User: The target is a pyridoxamine 5'-phosphate oxidase family protein from Acidimicrobiales bacterium, and the binder is a nanobody. Residues are numbered sequentially along each chain as shown.

Target: MGPWHWPADPGHRRKGGSIMSDTADGLITEDMADLLAGTGLAYVASVNPDGTPNLSPKSSVRACDGENLVFANVASPRTIRNIAINSAVEINVFDPARRRGFRFRGTAELVHDPELVDLVAAELGPEYPIDGVVKIRVEAATPVWSPVYSSEDIGGGPTAGG

Starting nanobody: QVQLVETGGGLVQPGGSLKLSCAASGSISSFSDVGWYRQAPGKQRELVATMSSGGRIDSEDSVKGRFTISRDNAKNTVYLQMNSLKPEDTAVYYCNAKSLVSRGRDYWGQGTQVTVSS

Predicted complex (target, then binder):
């Protein structure tokens, strides 16, 4: 069944032209959301005040809707300082077992929305104090795979990001 | 493709208990809500209980205090513990998962029959 209606209910699938705008709320797909949740670890790049890169692993990166990712602020002073000065971030998640992942580019802000705090807290458990949630508006999402580990990926061609 | 499979239904006397299970093929934390609906003969499908990815629960008033929804993320399984069952609870119970990234898109199991009868 999937997200695809049976032929007897064609109202949502009646034309091919602009159908993509009707099937998702944003750039984040169900496959992306599932991979983020199942993999459990992603790497967040931010820009230091001197322009050099900062790269930090985060265990709570999740989609919160079709347009945004979130992660918990758990003792991440460098990342929080960086996004306050320059909101540009990039997130890489890679599943080594399937030899595939995704790269997300976007803009980040620290927020204190109770629903978002609940979402990220459920992933971390009660022993991790959370001081806000970093919310990222996704502006681009692209597949990533490793040519060294896989030649059978059907999600896309080889990339240098592997 | 998400698959949901319900188990645990059956025949039970009034006042009895049953525990339903719903096994999911994907990560249940990647959905906005997972949970249970039911449909009695000749009636519309109705909400029983759902749980958001953040753990927030929404339940029908008639089952509050009697039915408890829970989940085990490691097993990708959602449960419905049903106590103090009444004949009015007789229905097919369906597992549901709502897409987080495509609002309005739902996934459904095939359903499991619960019959409360002496």
């Amino acid at each position: 069944m999937g997200p695809w209606h049976w032929p007897a209910d064609p109202g949502h699938r009646r034309k091919g032209g602009s159908i993509m705008s009707d099937t998702a709320d944003g750039l984040i797909t169900e496959d992306m959301a599932d991979l983020l949740a199942g993999t459990g670890l992603a790497y967040v790049a931010s820009v230091n005040p001197d322009g050099t890169p900062n790269l930090s692993p985060k265990s709570s990166v999740r989609a919160c809707d079709g347009e945004n990712l979130v992660f918990a602020n758990v003792a991440s002073p460098r990342t929080i300082r960086n996004i306050a000065i320059n909101s540009a971030v990039e997130i890489n998640v890679f599943d080594p077992a399937r030899r595939r992942g995704f790269r997300f580019r976007g803009t980040a802000e620290l927020v204190h929305d109770p629903e978002l705090v609940d979402l990220v807290a459920a992933e971390l458990g009660p022993e991790y104090p959370i001081d806000g949630v970093v919310k990222i508006r996704v502006e681009a999402a692209t597949p990533v795979w490793s040519p060294v580990y896989s030649s059978e990926d059907i999600g896309g061609g080889p990339t240098a990001g592997g | 493709q998400v698959q949901l499979v319900e188990t645990g239904g059956g025949l039970v006397q009034p006042g009895g208990s049953l525990k339903l299970s719903c096994a999911a093929s994907g990560s249940i934390s990647s959905f906005s809500d997972v949970g249970w609906y039911r449909q009695a003969p000749g009636k519309q499908r109705e909400l029983v209980a759902t749980m958001s990815s953040g753990g927030r629960i929404d339940s029908e008033d008639s089952v509050k205090g009697r039915f408890t929804i829970s989940r085990d993320n490691a097993k990708n399984t959602v449960y419905l513990q049903m106590n103090s069952l009444k004949p009015e609870d007789t229905a097919v119970y369906y597992c549901n998962a709502k897409s987080l990234v495509s609002r309005g898109r739902d996934y459904w199991g095939q359903g499991t029959q619960v019959t409360v009868s002496s």

Every structure and every binding effect discussed here is computed, not measured.

The first mutant is R103H/R105G, both in CDR3. In the start, R103 forms a salt bridge with target D25 and a backbone H-bond to it, while R105 forms a salt bridge with target E30. Compared with the running best, which is still the start, is binding predicted to improve?

Expert: No, a large decline is predicted. The model finds no reliable pose for the mutant, so there are no new contacts to read. A likely reason is charge: G105 cannot pair with E30, and histidine is a weaker partner than arginine for D25. The two swaps came together, so their shares are unknown. The start stays the running best.

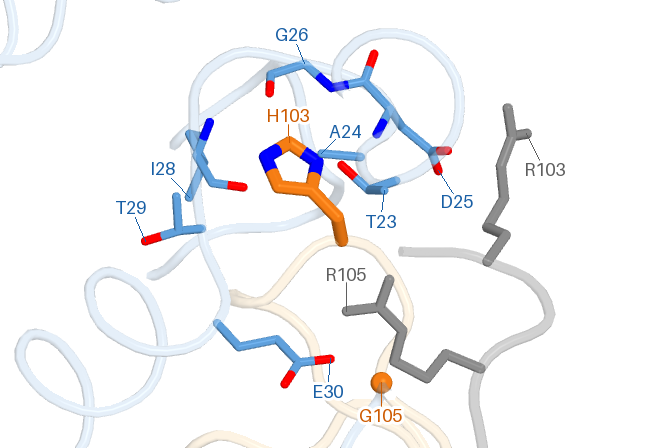
R103H and R105G beside target residues including D25 and E30, with the old side chains gray, the new ones orange and the target blue. Here and below, any dashes link polar atoms that lie close in one sampled model; a bond that most other predictions lack is treated as absent in the text.

User: Next, G26S/L100R/S102R on the start. G26, in CDR1, only grazes target D34. In CDR3, L100 lies against target A63 and C64, and S102 makes slight contact with D25 and E30. Is this expected to increase the nanobody's affinity for the target?

Expert: Yes, a plain increase is predicted, and all three swaps are carried forward. S26 now rests against D34. R100 keeps A63 and C64, adds L119, and its side chain H-bonds to the backbone of A63. R102 forms a salt bridge with D25. The pose shifts too: S27 gains an H-bond to D34, while R105 loses its salt bridge with E30. The new positive charge facing D25 probably helps, but the three swaps can't be separated.

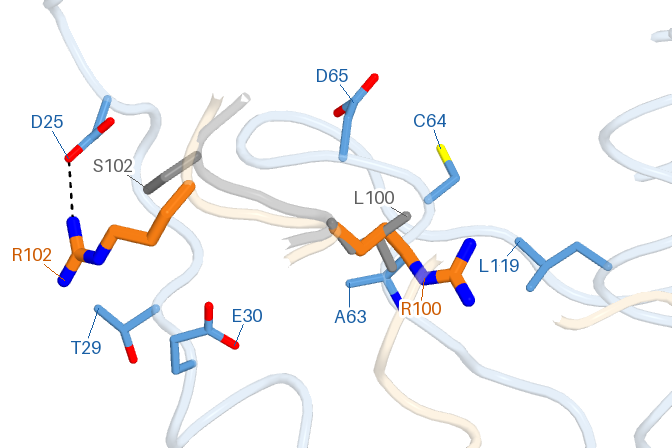
L100R and S102R near target residues D25, E30, A63, C64 and L119.

User: On that new running best, take F31N/R103Y. F31, in CDR1, brushes target E30, and R103, after the pose shift, has only slight contact with D25. Would this mutant be predicted to bind less well?

Expert: Yes, much less well. No dependable pose emerges. The old contacts were slight, so they don't explain so large a predicted loss. One possibility is that R103's positive charge still matters near D25 even without a close contact, and tyrosine lacks it. Neither swap is kept.

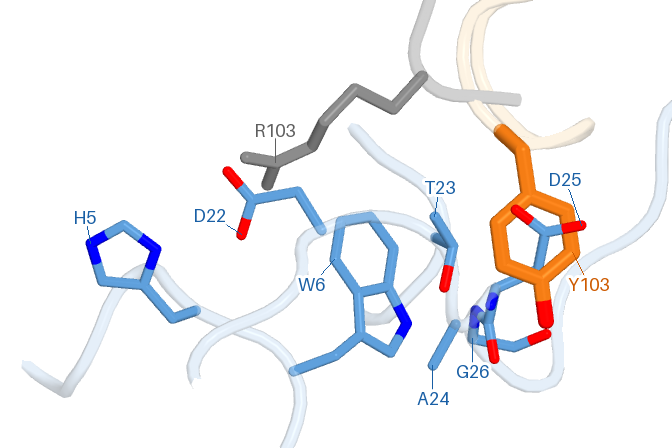
R103Y near target residues H5, W6, D22, A24 and D25.

User: Now G54S/R103K. G54, in CDR2, grazes target D118 and A122; R103 is the same lightly placed CDR3 residue as before. What is this likely to do to binding?

Expert: Likely enhance it, by a plain margin in the predictions, so both swaps are carried forward. S54 now sits against D118, while K103 makes only slight contact with A24. Serine offers a small polar side chain where glycine has none, which may suit acidic D118, and lysine keeps the positive charge at 103. The gain belongs to the pair.

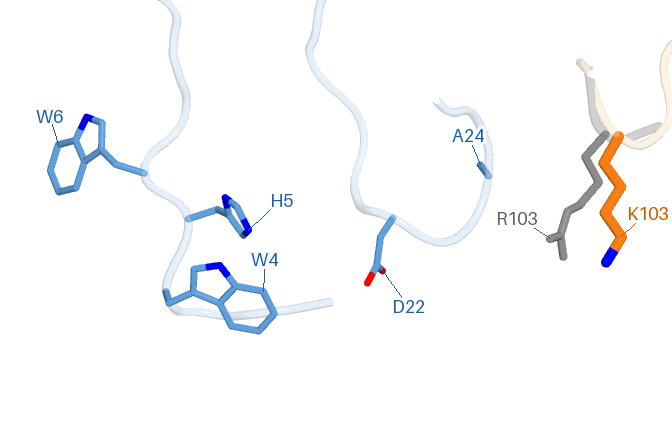
R103K near target residues W4, H5, W6, D22 and A24.

User: Next comes S53V/S54Y/V101K. In CDR2, S53 barely reaches target A122 and S54 sits against D118. In CDR3, V101 nestles among I28, T29, E30, D65 and G66. Does this mutant retain less predicted affinity than the running best?

Expert: Yes, far less, and the model offers no trustworthy pose. V101 has the broadest contact of the three, and a long charged lysine may not fit where a small nonpolar side chain did. Tyrosine is also much bulkier than serine at 54. Which swap does the damage is unresolved, and none is kept.

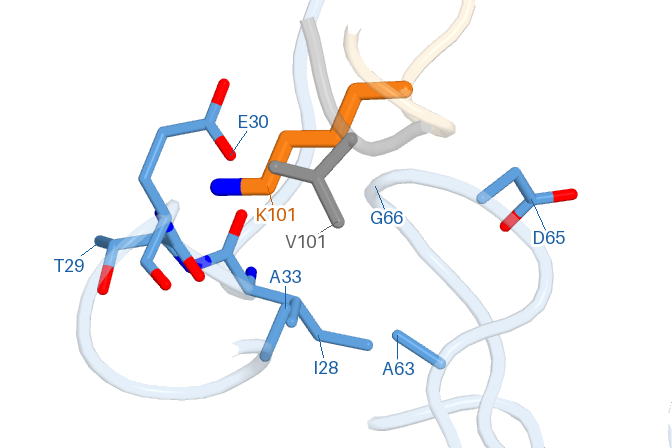
V101K near target residues I28, T29, E30, D65 and G66.

User: What about S27T/Y107W? In CDR1, S27 H-bonds to target D34 through both backbone and side chain, lies against A37, and H-bonds to the backbone of G38. In CDR3, Y107 H-bonds to E30 and rests against it. What is the predicted net effect on binding?

Expert: No net effect. T27 keeps both H-bonds to D34 and sits against A37 and G38, but loses the H-bond to G38's backbone. W107 still lies against E30 without the H-bond. The pose shifts as well. Threonine shares serine's hydroxyl, which probably explains why D34 is still served. With no gain, the running best keeps S27 and Y107.

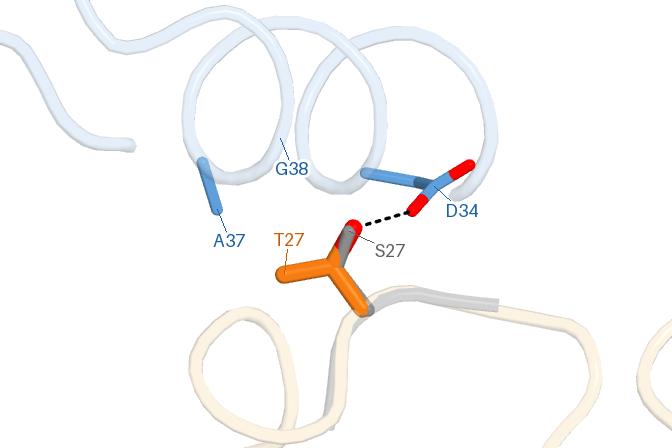
S27T near target residues D34, A37 and G38.

User: Then S30E/R100Y. S30, in CDR1, sits against target A33. R100, in CDR3, H-bonds to the backbone of A63 and lies against C64 and L119. Compared with the running best, is predicted binding improved?

Expert: No, it declines sharply, with no pose the model can stand behind. E30 on the nanobody would bring negative charge near the target's own acidic E30 and D34, so repulsion is a reasonable suspicion. Tyrosine at 100 also gives up arginine's charge and flexibility. The two effects can't be divided, and the running best stands.

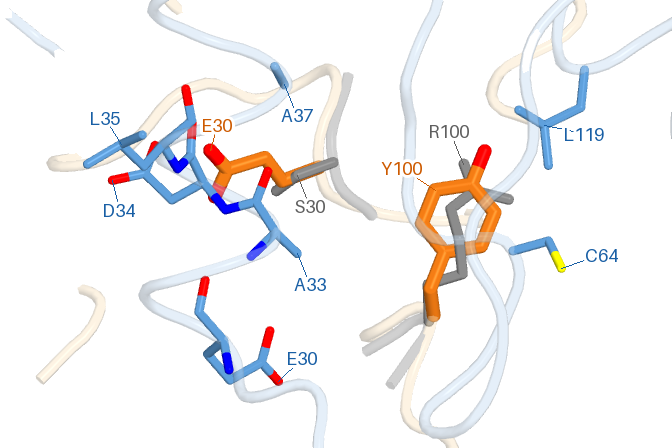
S30E and R100Y near target residues E30, A33, D34, C64 and L119.

User: Now S27R/F31D/V101P. S27 has its H-bonds to target D34 and G38, F31 brushes E30, and V101 fills its place among I28, T29, E30, D65 and G66. Is an increase in affinity expected?

Expert: No; a large decrease is predicted, again without a credible pose. Proline restricts the backbone, which may disturb the CDR3 loop, and D31 would place negative charge near E30. Arginine at 27 could in principle attract D34, so charge alone doesn't account for the result. All three swaps are dropped.

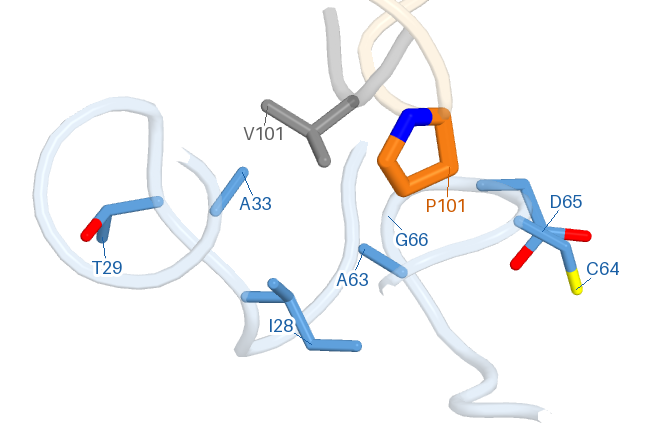
V101P near target residues I28, T29, A63, C64, D65 and G66.

User: Consider S54A/S99A/Y107Q. S54 rests against target D118. In CDR3, S99 H-bonds to E30, and Y107 both H-bonds to E30 and lies against it. Would the mutant be predicted to bind less well?

Expert: Yes, far less well, and no pose is convincing. Alanine cannot make a side-chain H-bond, so A54 and A99 both remove polar groups facing acidic residues. Glutamine is still polar but lacks tyrosine's ring. That polar loss is a plausible cause, though not one that can be pinned to a single swap. The running best is unchanged.

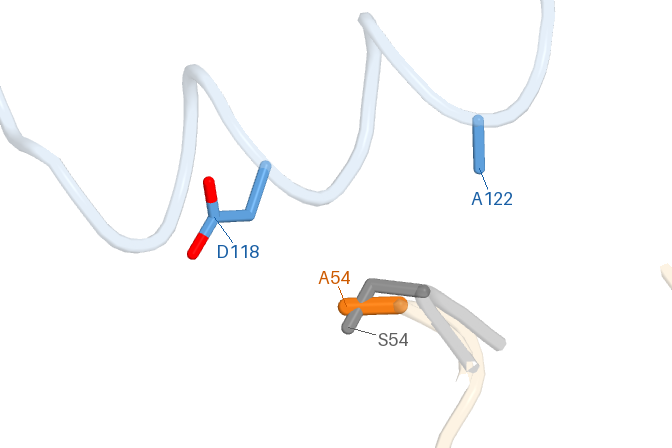
S54A near target residues D118 and A122.

User: Next, S99R/R102T/Y107K, all in CDR3. S99 and Y107 both H-bond to target E30, and R102's side chain H-bonds to the backbone of I28. What is this likely to do to binding?

Expert: Likely diminish it, and by a lot in the predictions; the pose cannot be trusted. Two new positive charges near E30 might look attractive, yet they don't rescue the mutant. Arginine's size at 99 and the loss of R102's charge are possible reasons. Nothing is carried forward.

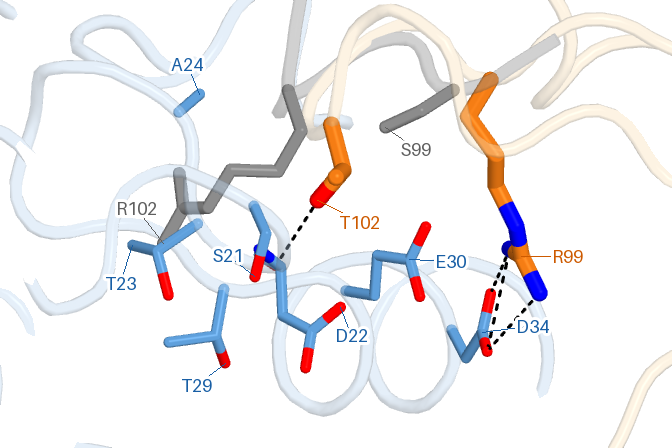
S99R and R102T near target residues D22, A24, T29, E30 and D34.

User: Take S26G/R100L/V101K. S26 sits against target D34, R100 H-bonds to the backbone of A63 and lies against C64 and L119, and V101 has its broad contact from I28 to G66. Does the mutant retain less affinity?

Expert: Yes, much less is predicted, with no sound pose. G26 and L100 return to the starting residues, giving up polar groups, while K101 again puts a long charged side chain in valine's place. The last may weigh most, given how much V101 touches, but this mutant doesn't isolate it. The running best stays.

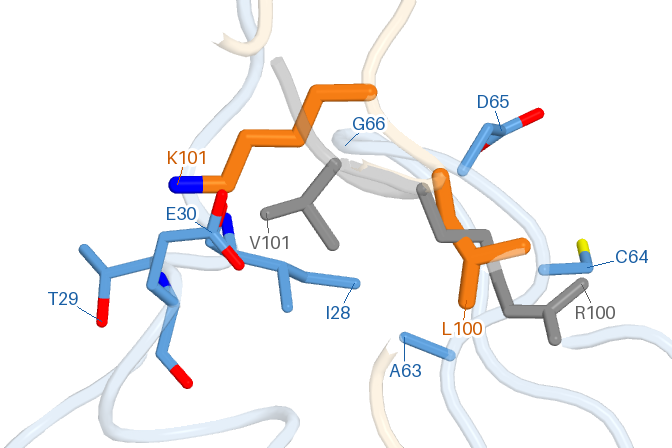
R100L and V101K near target residues I28, E30, A63, C64 and D65.

User: Now S29K/S99R/K103G. S29, in CDR1, lightly touches target A37 and E123; S99 H-bonds to E30; K103 only grazes A24. What is the predicted net effect?

Expert: A large net loss in binding, with the pose left unresolved. S99R again puts bulk where a small serine made its H-bond, and G103 removes a positive charge. Either could contribute. S29's contacts are too slight to say much about lysine there. None of the swaps is kept.

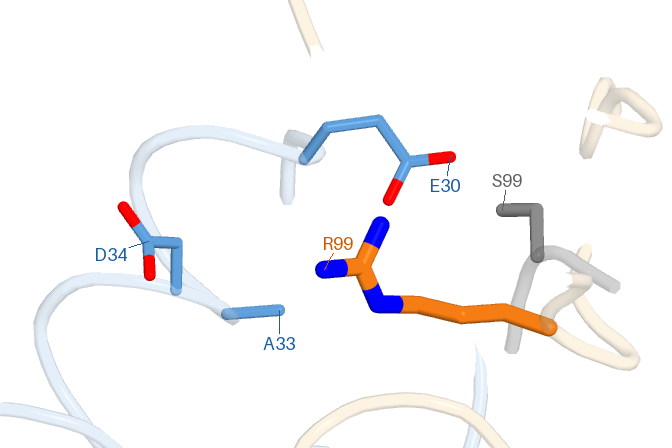
S99R near target residues E30, A33 and D34.

User: What about S27D/S30F, both in CDR1? S27 has its H-bonds to target D34 and G38, and S30 sits against A33. Is predicted binding better than the running best's?

Expert: No, it is far worse, and no pose holds up. D27 would set a negative charge against D34, so repulsion is likely. Phenylalanine is also much larger than serine beside A33. Both ideas fit, but the pair leaves them tangled, and the running best remains.

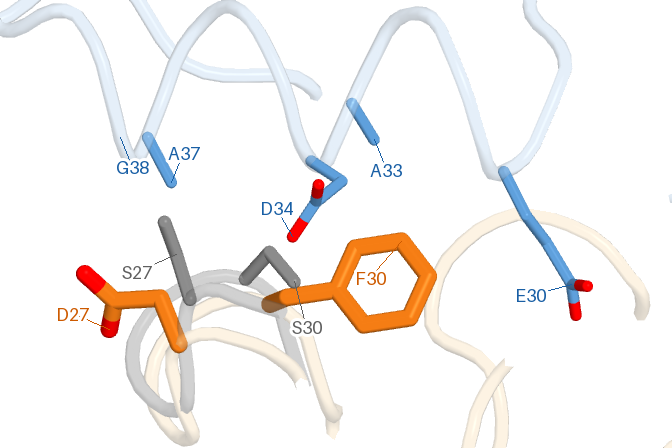
S27D and S30F near target residues E30, A33, D34, A37 and G38.

User: Then S54T/R100Y/V101I. S54 rests against target D118, R100 H-bonds to A63's backbone and lies against C64 and L119, and V101 keeps its wide contact. Is an increase expected?

Expert: No; a large decrease is predicted, without a usable pose. S54T and V101I are mild changes, each adding only a little bulk. R100Y is the more drastic one, and it also featured in the failed S30E/R100Y mutant, so it is the likelier culprit, though not a proven one. All three are set aside.

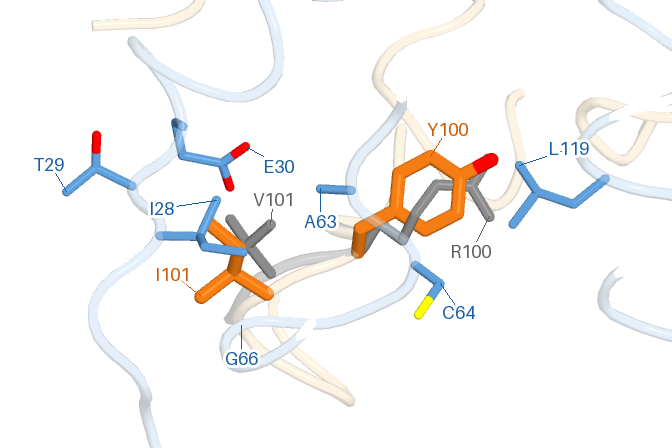
R100Y and V101I near target residues I28, E30, A63, C64 and L119.

User: Next, S27A/R100K/Y107R. S27 H-bonds to target D34 and to G38's backbone, R100 H-bonds to A63's backbone, and Y107 H-bonds to E30. Would this bind less well?

Expert: Yes, much less well in the predictions, with no firm pose. R100K keeps the positive charge, so charge at 100 is evidently not enough to save the mutant. A27 loses the hydroxyl that serves D34, a plausible part of the cause. The running best carries on unchanged.

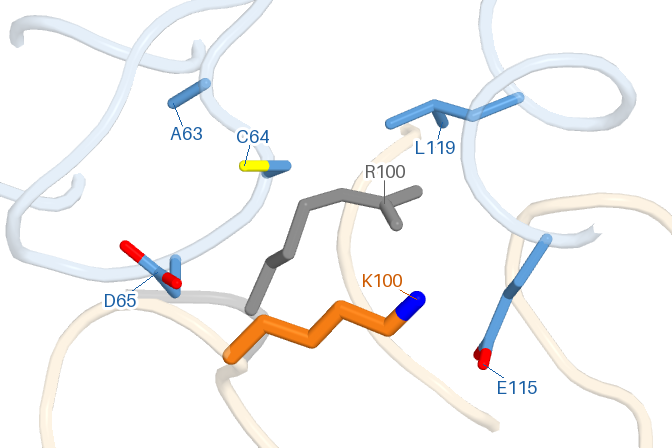
R100K near target residues A63, C64, D65, E115 and L119.

User: Now R100M/Y107H. R100 H-bonds to target A63's backbone and sits against C64 and L119; Y107 H-bonds to E30 and lies against it. What is this likely to do to binding?

Expert: Likely enhance it, by a plain margin in the predictions, so both swaps are carried forward. M100 lies against C64 alone, giving up the H-bond. H107 keeps the H-bond to E30. Elsewhere, S99 now also rests against E30, and R105 regains its salt bridge with E30. Nonpolar, flexible methionine probably suits C64, and the recovered charge pair may help, but the gain is shared.

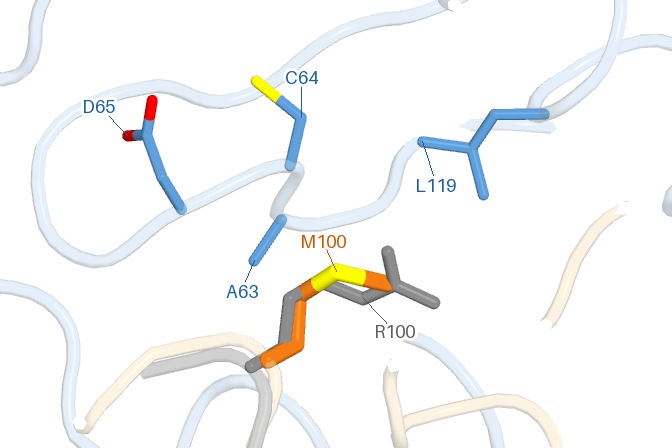
R100M near target residues A63, C64, D65 and L119.

User: Which design is the overall best, and how does it differ from the start?

Expert: It is this latest running best, carrying G26S/G54S/L100M/S102R/R103K/Y107H relative to the start. Its predicted binding is far better than the start's, and its modelled interface is confident.

Final nanobody: QVQLVETGGGLVQPGGSLKLSCAASSSISSFSDVGWYRQAPGKQRELVATMSSSGRIDSEDSVKGRFTISRDNAKNTVYLQMNSLKPEDTAVYYCNAKSMVRKGRDHWGQGTQVTVSS

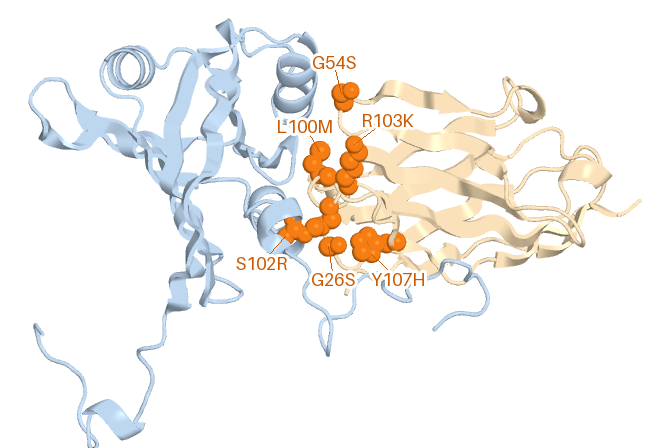
The whole final complex, with the target pale blue, the nanobody pale orange, and the side chains that differ from the start as orange spheres.

User: So what does this target want from a binder?

Expert: The predictions favor small polar side chains in CDR1 and CDR2 and a mixed CDR3, set against a target surface rich in acidic residues.

In CDR1, S27 is central, with its H-bonds to D34 and G38. Threonine is tolerated there, while alanine, aspartate and arginine appear only in losing mutants. S26 and S30 should stay small, and negative charge near D34 is best avoided. In CDR2, S54 suits D118; alanine, threonine and tyrosine there all came in losing groups.

In CDR3, V101 has the broadest contact, and lysine, proline and isoleucine all coincide with large predicted losses. S99 is best left as serine facing E30. R102 pairs with D25, and R105 with E30. Position 103 seems to favor a positive charge. Position 107 should keep an H-bond to E30, as histidine does, although tryptophan was neutral without one. Position 100 accepts arginine or, better in the latest pairing, methionine; tyrosine failed in both its mutants.

Most losing swaps came in company, so these are leanings rather than rules. Only testing single swaps, and then real binding, would settle them.